Q: A cysteine sits between two arginines on a strand of this target, bacterial S-adenosylmethionine decarboxylase proenzyme. What does a 93-residue minibinder make of that site?

The target sequence is: MFKTFGQHYLVEYIGCEADRIAFVGPVREALLRAAEESRATILETFFHQFEPKGVSGMLFIAESHFSIHTWPEDGYAAFDVLTCGRMEPEKAVESLRKSLGARDVRCRVVSRGYGPEGGSA

The starting binder is: GVREKIKEILRILESSEGNLDKLREKMENIKEDFKSWVEELVKEFDEESQSRLTYLRIRFYSAADEYIEGDEKEQKEILKELIDIVKEVLSFQ

Here is the predicted structure of the unmutated complex.
Amino acid sequence: MFKTFGQHYLVEYIGCEADRIAFVGPVREALLRAAEESRATILETFFHQFEPKGVSGMLFIAESHFSIHTWPEDGYAAFDVLTCGRMEPEKAVESLRKSLGARDVRCRVVSRGYGPEGGSA
Amino acid sequence: GVREKIKEILRILESSEGNLDKLREKMENIKEDFKSWVEELVKEFDEESQSRLTYLRIRFYSAADEYIEGDEKEQKEILKELIDIVKEVLSFQ
Repeated sequence: MFKTFGQHYLVEYIGCEADRIAFVGPVREALLRAAEESRATILETFFHQFEPKGVSGMLFIAESHFSIHTWPEDGYAAFDVLTCGRMEPEKAVESLRKSLGARDVRCRVVSRGYGPEGGSA
Repeated sequence: GVREKIKEILRILESSEGNLDKLREKMENIKEDFKSWVEELVKEFDEESQSRLTYLRIRFYSAADEYIEGDEKEQKEILKELIDIVKEVLSFQ
């Protein structure tokens, strides 16, 4: 039997300001701020600039990861944070809302792993 | 049920505009209660509604912390936002 406990936050940022999500610079700054405000420990960062606009980014954190993908033409960003540790992922969610200028946010939280020992199923 | 408990939080918030310091002392309990009650409430709704309610729960908790740490001007603005959040949660049928 094995058990892995983690929370995976799957977040839709809707109505973002397009110029805040179009290029690596602003998106990188937003993601690093979210990591700081959520007390995540950053290990590695990777960002890719799509042409003509759009960004994919990832932070490997000690607690697992952040990732973001943006569609400036739709004002949309998809963010996820997987954590099994002592960071505060919901502060990252709020930090990004402010940084990206999202007008609406939708969020799902999924428990990760399976625990035959503790679960009823 | 939990909807009635959330309505009571709304009443507390609405009655606190004249006494921000007293609300501050209650806010630790309010943020934890709201979190717990919305976590139960979401189970009654479809996936689309759950995703908005989950975000409203997150926003409330964050704003409650800002209220606890804020000065009087910030608390007044944040209280208005907290009330709006609870009203939106209660608007889900």

A: It lays its third helix against that strand, which carries target R106, C107 and R108, and against the neighbouring target helix bearing E90, E94 and R97. Every structure and outcome here is a computer prediction, not a measurement.

Q: Binder E48 grazes target R106, S51 touches R106 and shares a backbone hydrogen bond with C107, and I58 rests on E90 and C107. Is binding better after E48D+S51M+I58V?

A: Better, yes, as predicted. D48 forms a salt bridge with target R106, M51 keeps the backbone bond and lies along R106, C107 and R108, and V58 nestles against Y9, E90 and V93. Binder Y61 and S62 also reach target E90, although R57 and E66 lose their salt bridges. A closer fit may explain the gain. This mutant becomes the parent sequence.

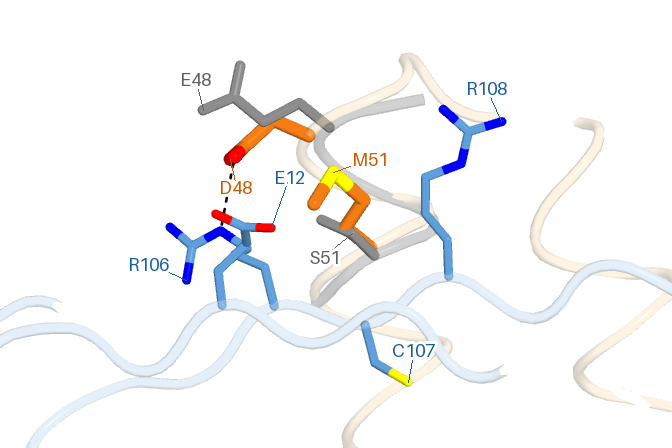
S51M and E48D beside target R106, C107 and R108, with old side chains gray, new ones orange and target residues blue. Each close-up shows one of several predicted models, with close polar atoms joined by dashes; the text follows the consensus of the predictions, so the two can differ.

Q: Besides those contacts of D48 and M51, binder E69 pairs with target K91 near E88. Does binding get worse or better with D48R+M51L+E69L?

A: Much worse, most likely, with no reliable placement on the target. Arginine at 48 would face target R106 with a like charge, and E69L removes another salt bridge, but the causes can't be separated.

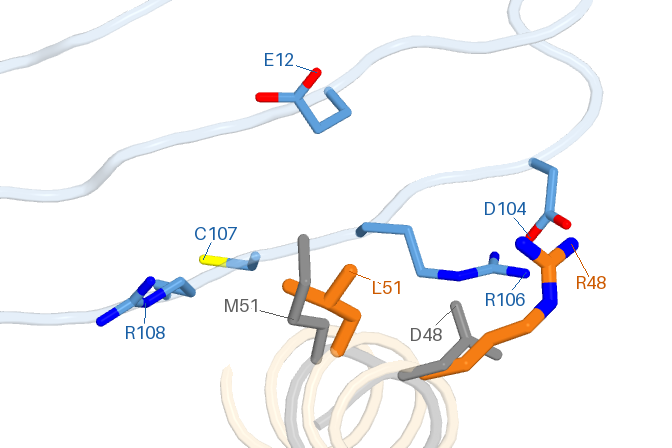
M51L and D48R overlaid on the earlier pose near target R106, C107 and R108.

Q: Binder E66 has no lasting target contact. Does E66D raise, lower or preserve binding?

A: It raises predicted binding. D66 makes a salt bridge with target K91, presumably because the shorter side chain holds its charge in a more suitable spot. E66D joins the parent sequence.

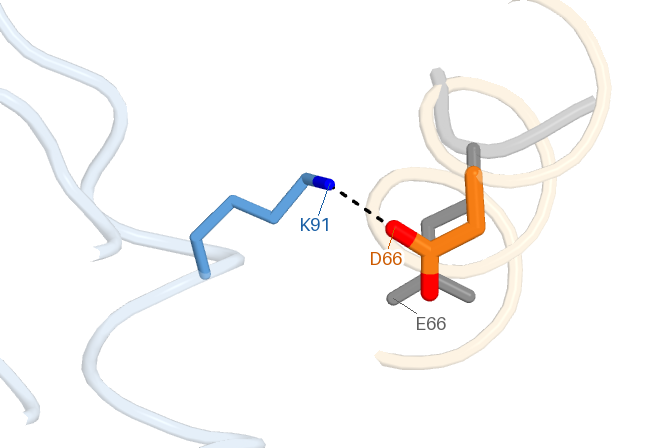
E66D beside target K91.

Q: Binder M51 spans target R106 to R108. Where does the reversion M51S stand relative to the parent sequence?

A: Level with it in the predictions. Serine keeps the R106 contact and the backbone bond to C107, while binder E47 loses a salt bridge to target R108. Methionine's extra reach seems to add little, though it stays in the parent sequence.

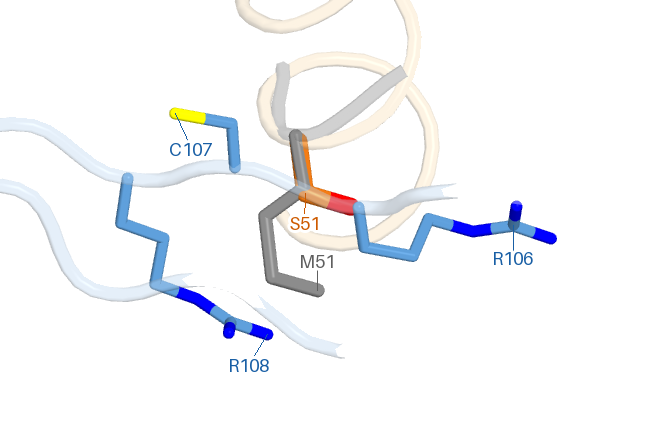
M51S against target R106, C107 and R108.

Q: If I skip M51A, at that same position on the strand, do I miss a better binder?

A: No, it is expected to bind about the same. Alanine touches target R106 and R108 and keeps the bond to C107, which needs no particular side chain.

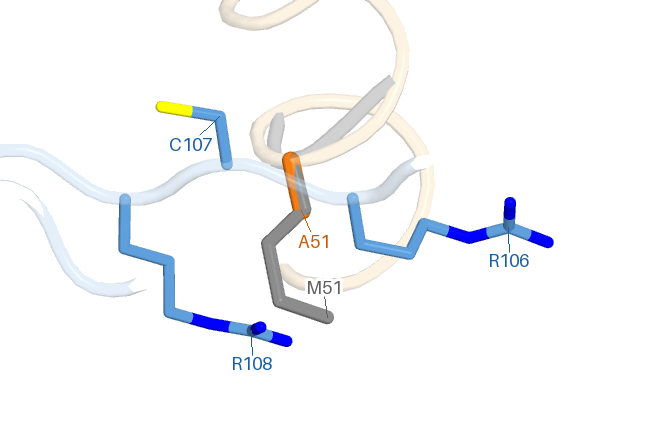
M51A against target R106, C107 and R108.

Q: Binder Y55 lies on target V93 and V105 and hydrogen-bonds to E94 and R97, while D48 pairs with R106. Does D48L+Y55N leave binding better or worse?

A: Far worse, computationally, and no convincing complex emerges. Leucine can't form a salt bridge, and asparagine is probably too short to replace the ring and its hydroxyl.

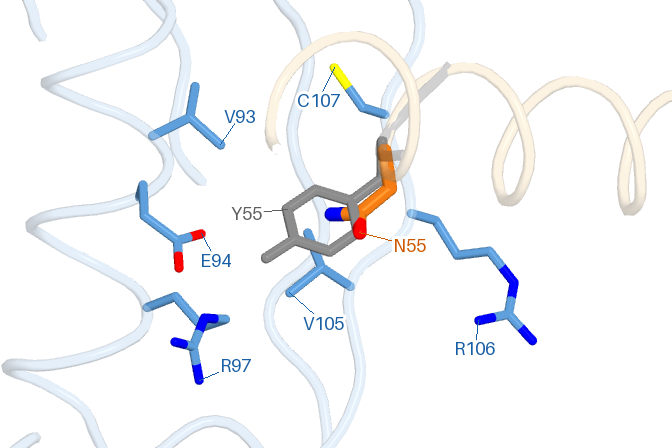
Y55N overlaid on the earlier pose among target V93, E94, R97 and V105.

Q: Binder K35 just brushes target E90. With the same contacts at 48 and 55 in play, is binding better after K35L+D48T+Y55L?

A: No, it's predicted to be far worse, without a dependable pose. Leucine at 55 is hydrophobic but offers no side-chain hydrogen bonds, and threonine at 48 has no charge. Either could matter.

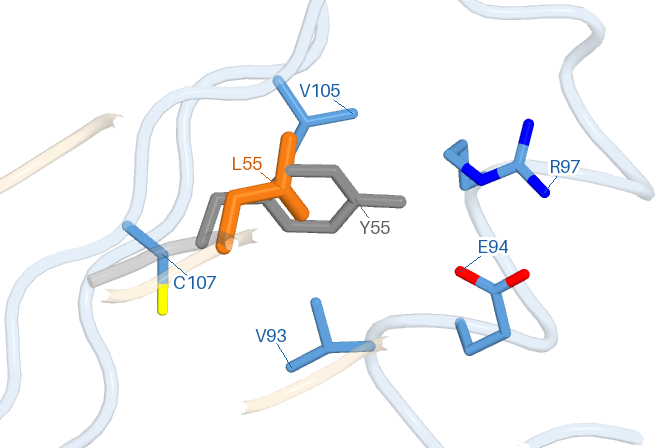
Y55L among target V93, E94, R97 and V105.

Q: Binder R52 rests on target R106 despite their like charges, V58 touches Y9, E90 and V93, and E69 now grazes R39. Is R52E+V58T+E69D worse or better?

A: Worse, most likely. E52 gains a salt bridge to target R106, but D48 loses its own, and T58 no longer touches Y9. D69 has no steady partner. New links from binder K35 to target E90 and binder R57 to target Y9 apparently don't compensate, and polar threonine may suit this patch less than valine.

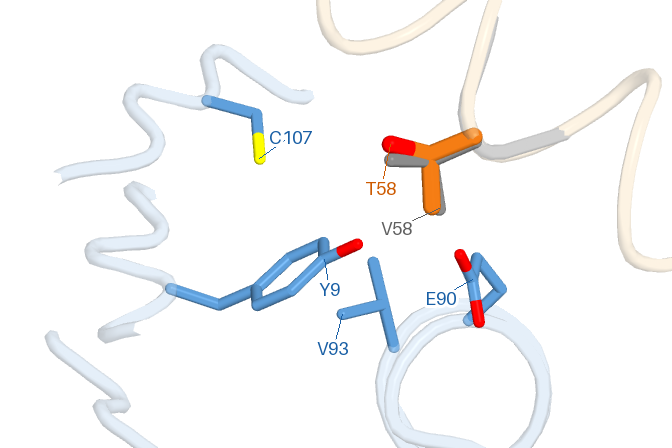
V58T near target Y9, E90 and V93.

Q: Binder Y61 leans on target E90. Does Y61D raise, lower or preserve binding?

A: It sharply lowers predicted binding. D61 still touches E90, but now acid meets acid. Binder M51 also loses its packing on target C107, and V58 on Y9, suggesting that repulsion or the missing ring unsettles the helix.

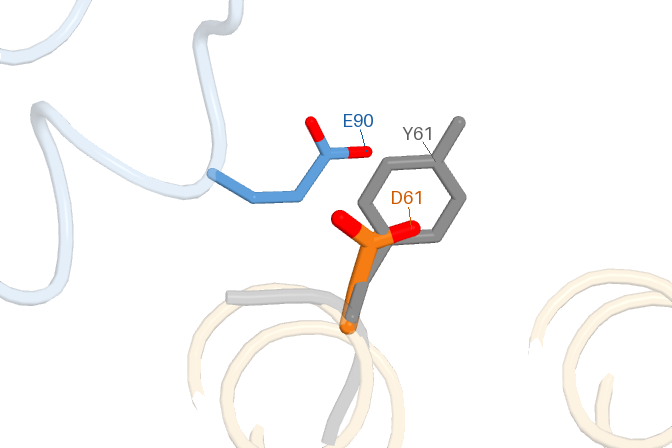
Y61D beside target E90.

Q: R52K+Y55W alters the binder's arginine against target R106 and its tyrosine bonded to E94 and R97. Where does that mutant stand?

A: Behind the parent sequence, as modelled. K52 behaves much like arginine. W55 covers target V93, R97 and V105 but makes neither hydrogen bond, which is the likelier cost.

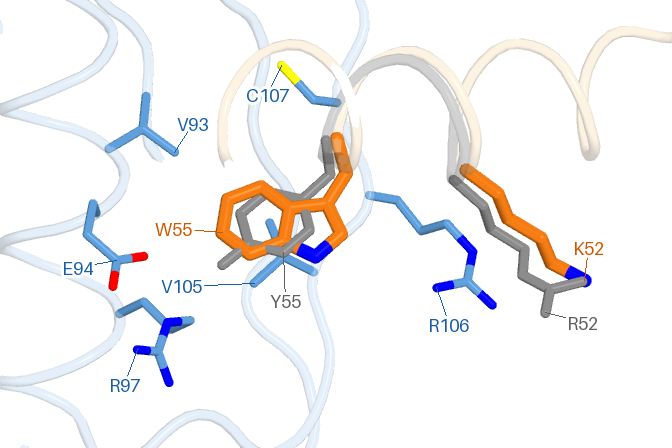
Y55W and R52K near target V93, E94, R97, V105 and R106.

Q: R52W also replaces that arginine next to target R106. Would skipping it mean missing a better binder?

A: No, predicted binding declines. Tryptophan only skims target D104, V105 and R106. Binder D48 loses its bridge to R106 and D65 its contact with K91, though K35 pairs with target E90. Removing the like charge evidently isn't enough, and arginine's packing may be useful.

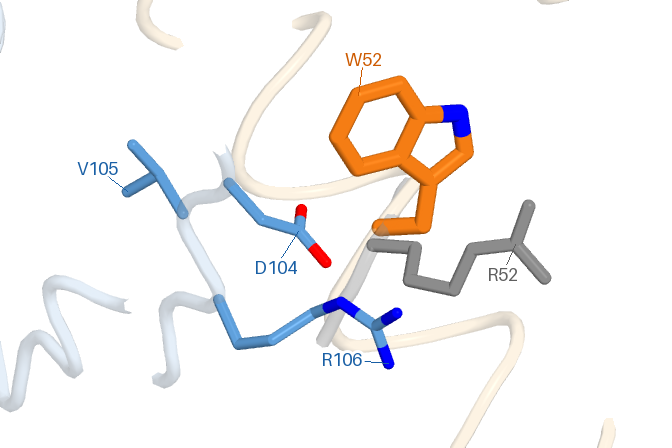
R52W near target D104, V105 and R106.

Q: Binder R59 hardly reaches target E94, and D65 touches K91 close to the acidic E88. Does R59K+D65S leave binding better or worse?

A: Better, by prediction. K59 remains marginal, and S65 only grazes target E88 and K91. Relief of repulsion from E88 is plausible, though neither replacement is seen alone. Both enter the parent sequence.

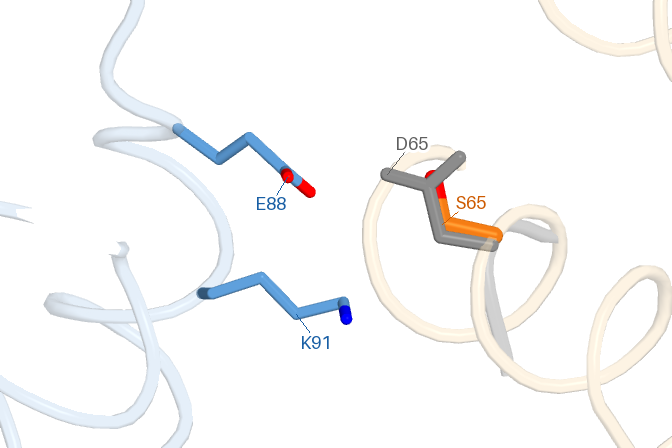
D65S near target E88 and K91.

Q: Binder M51 lies along the target strand and K59 brushes E94. Is binding better after M51Q+K59N?

A: No, it's computed to be far worse, with no trustworthy pose. The contacts don't explain this, since position 51 accepts serine and alanine and K59 touches so little.

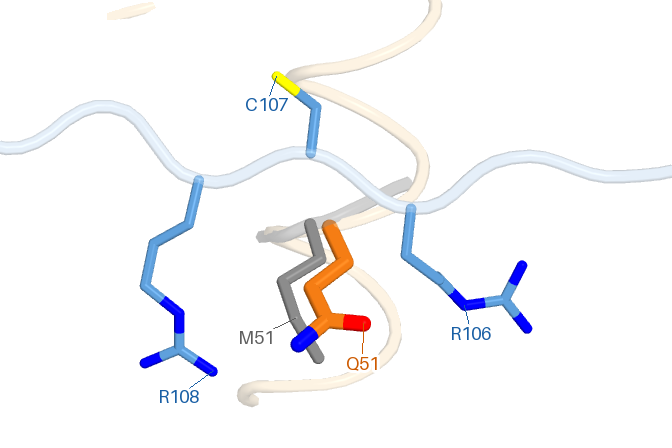
M51Q overlaid on the earlier pose at target R106, C107 and R108.

Q: Binder Y55 bonds to target E94 and R97, and Y61 covers E90. Is Y55D+Y61D worse or better?

A: Much worse, most likely, and the binder finds no clear position. Y61D is damaging by itself, and D55 would add another acid near target E94.

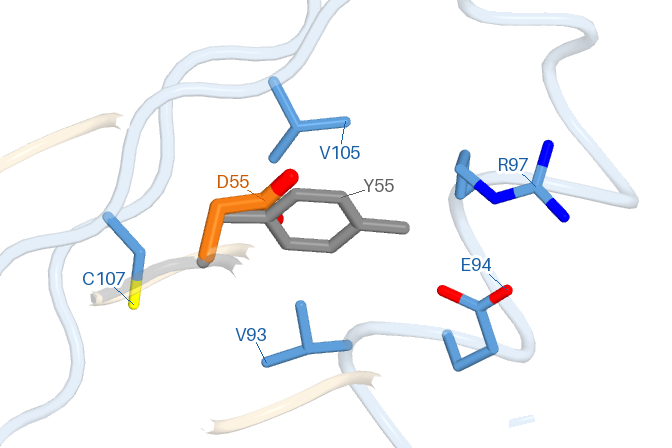
Y55D overlaid on the earlier pose among target V93, E94, R97 and V105.

Q: Binder E47 forms a salt bridge with target R108. Does E47D raise, lower or preserve binding?

A: It preserves predicted binding. Aspartate makes the same bridge, probably because the long, flexible arginine can meet either acid. The parent sequence keeps E47.

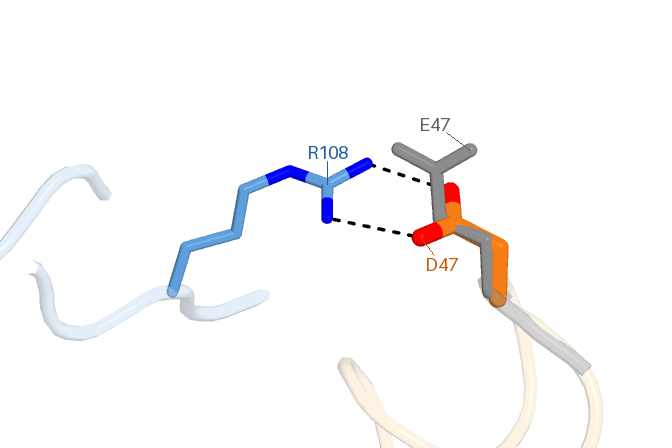
E47D beside target R108.

Q: D48L+Y55F+V58L changes the binder's contacts with target R106, with E94 and R97, and with the Y9 and V93 patch. Where does it stand?

A: Far behind the parent sequence in the predictions, lacking a credible pose. Phenylalanine has no hydroxyl, L48 has no charge, and L58 may crowd its patch. Their shares can't be told apart.

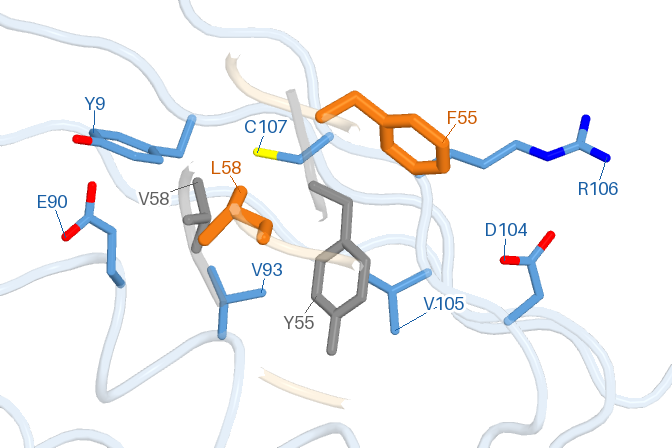
Y55F and V58L near target Y9, E90, V93 and V105.

Q: Binder T54 rests on target C107, Y55 on V93 and V105, and D66 pairs with K91. Would skipping T54K+Y55G+D66M mean missing a better binder?

A: No, predicted binding falls steeply, and the binder docks differently. K54 meets target V109, G55 skims C107 and V109, and M66 lands on R97. Losing the ring and a salt bridge while adding bulk at 54 plausibly undoes the original fit.

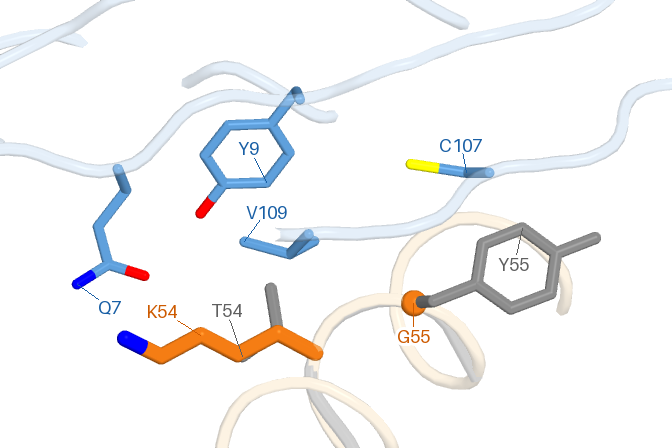
Y55G and T54K near target C107 and V109, with the old binder overlaid on the new pose.

Q: Binder D21 makes no regular target contact, M51 lines the strand, and S62 touches E90. Does D21E+M51N+S62A leave binding better or worse?

A: Neither; predicted binding looks about equal, so the parent sequence stands. E21 stays uninvolved, N51 keeps methionine's contacts, and A62 touches target E90 and K91. Binder K59 settles against target E94 near R97, while E47 loses its bridge to R108. These small shifts may simply balance.

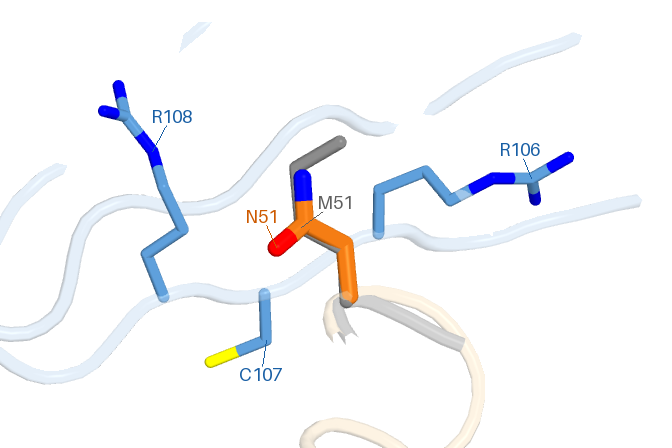
M51N against target R106, C107 and R108.

Q: Binder E47 pairs with target R108, and Y55 bonds to E94 and R97. Is binding better after E47D+Y55H?

A: No, it's predicted to be far worse, with no well-defined complex. E47D alone is neutral, which points to Y55H. Histidine's smaller, more polar ring probably can't both cover target V93 and V105 and reach those hydrogen-bond partners.

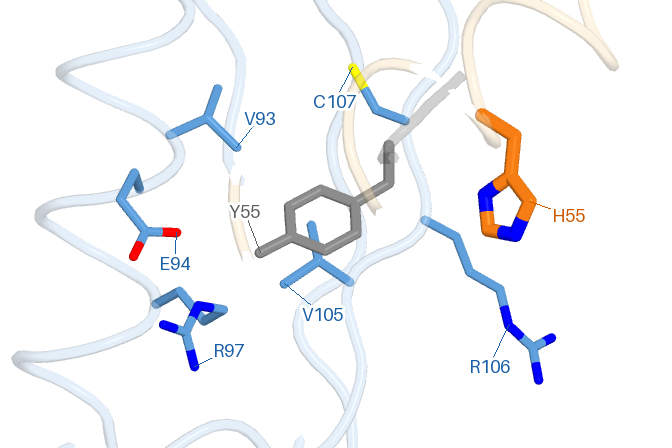
Y55H overlaid on the earlier pose among target V93, E94, R97 and V105.

Q: Which design comes out best overall?

A: The one carrying E48D+S51M+I58V+E66D+R59K+D65S. It has a confidently modelled interface and is predicted to bind far better than the starting design.

Its sequence is: GVREKIKEILRILESSEGNLDKLREKMENIKEDFKSWVEELVKEFDEDSQMRLTYLRVKFYSAASDYIEGDEKEQKEILKELIDIVKEVLSFQ

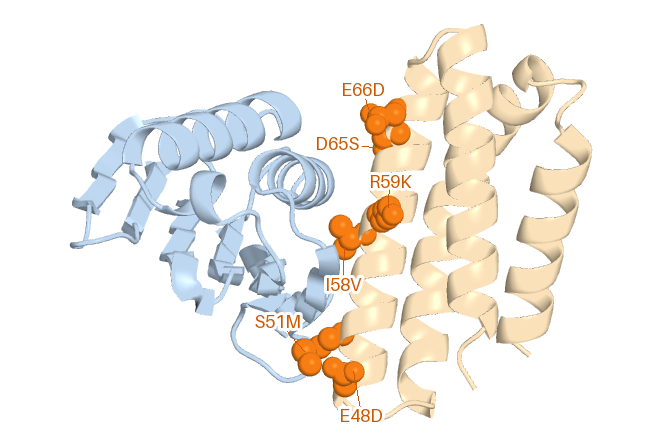
The final complex, with the target pale blue, the binder pale orange and side chains changed from the start as orange spheres.

Q: What does this target want from a binder?

A: The predictions favor a helix that hydrogen-bonds through the backbone at 51 to target C107, with methionine, serine, alanine or asparagine all acceptable there. They favor tyrosine at binder position 55, covering target V93 and V105 while bonding to E94 and R97. Every mutant lacking it falls behind, although each carries other replacements too.

Around that core, they favor binder T54 on target C107, a compact valine at 58 against Y9 and V93, and tyrosine at 61 over E90. Acids belong opposite the target's basic residues: aspartate at 48 for R106, aspartate at 66 for K91, and either acid at 47 for R108, though that bridge seems dispensable. Serine at 65, near target E88, is favored together with lysine at 59.

They disfavor an acid at 61 facing target E90, and mutants that give up the acid at 48. Nor is a like charge always worth removing, since every mutant that replaces binder R52 beside target R106 is predicted to bind worse.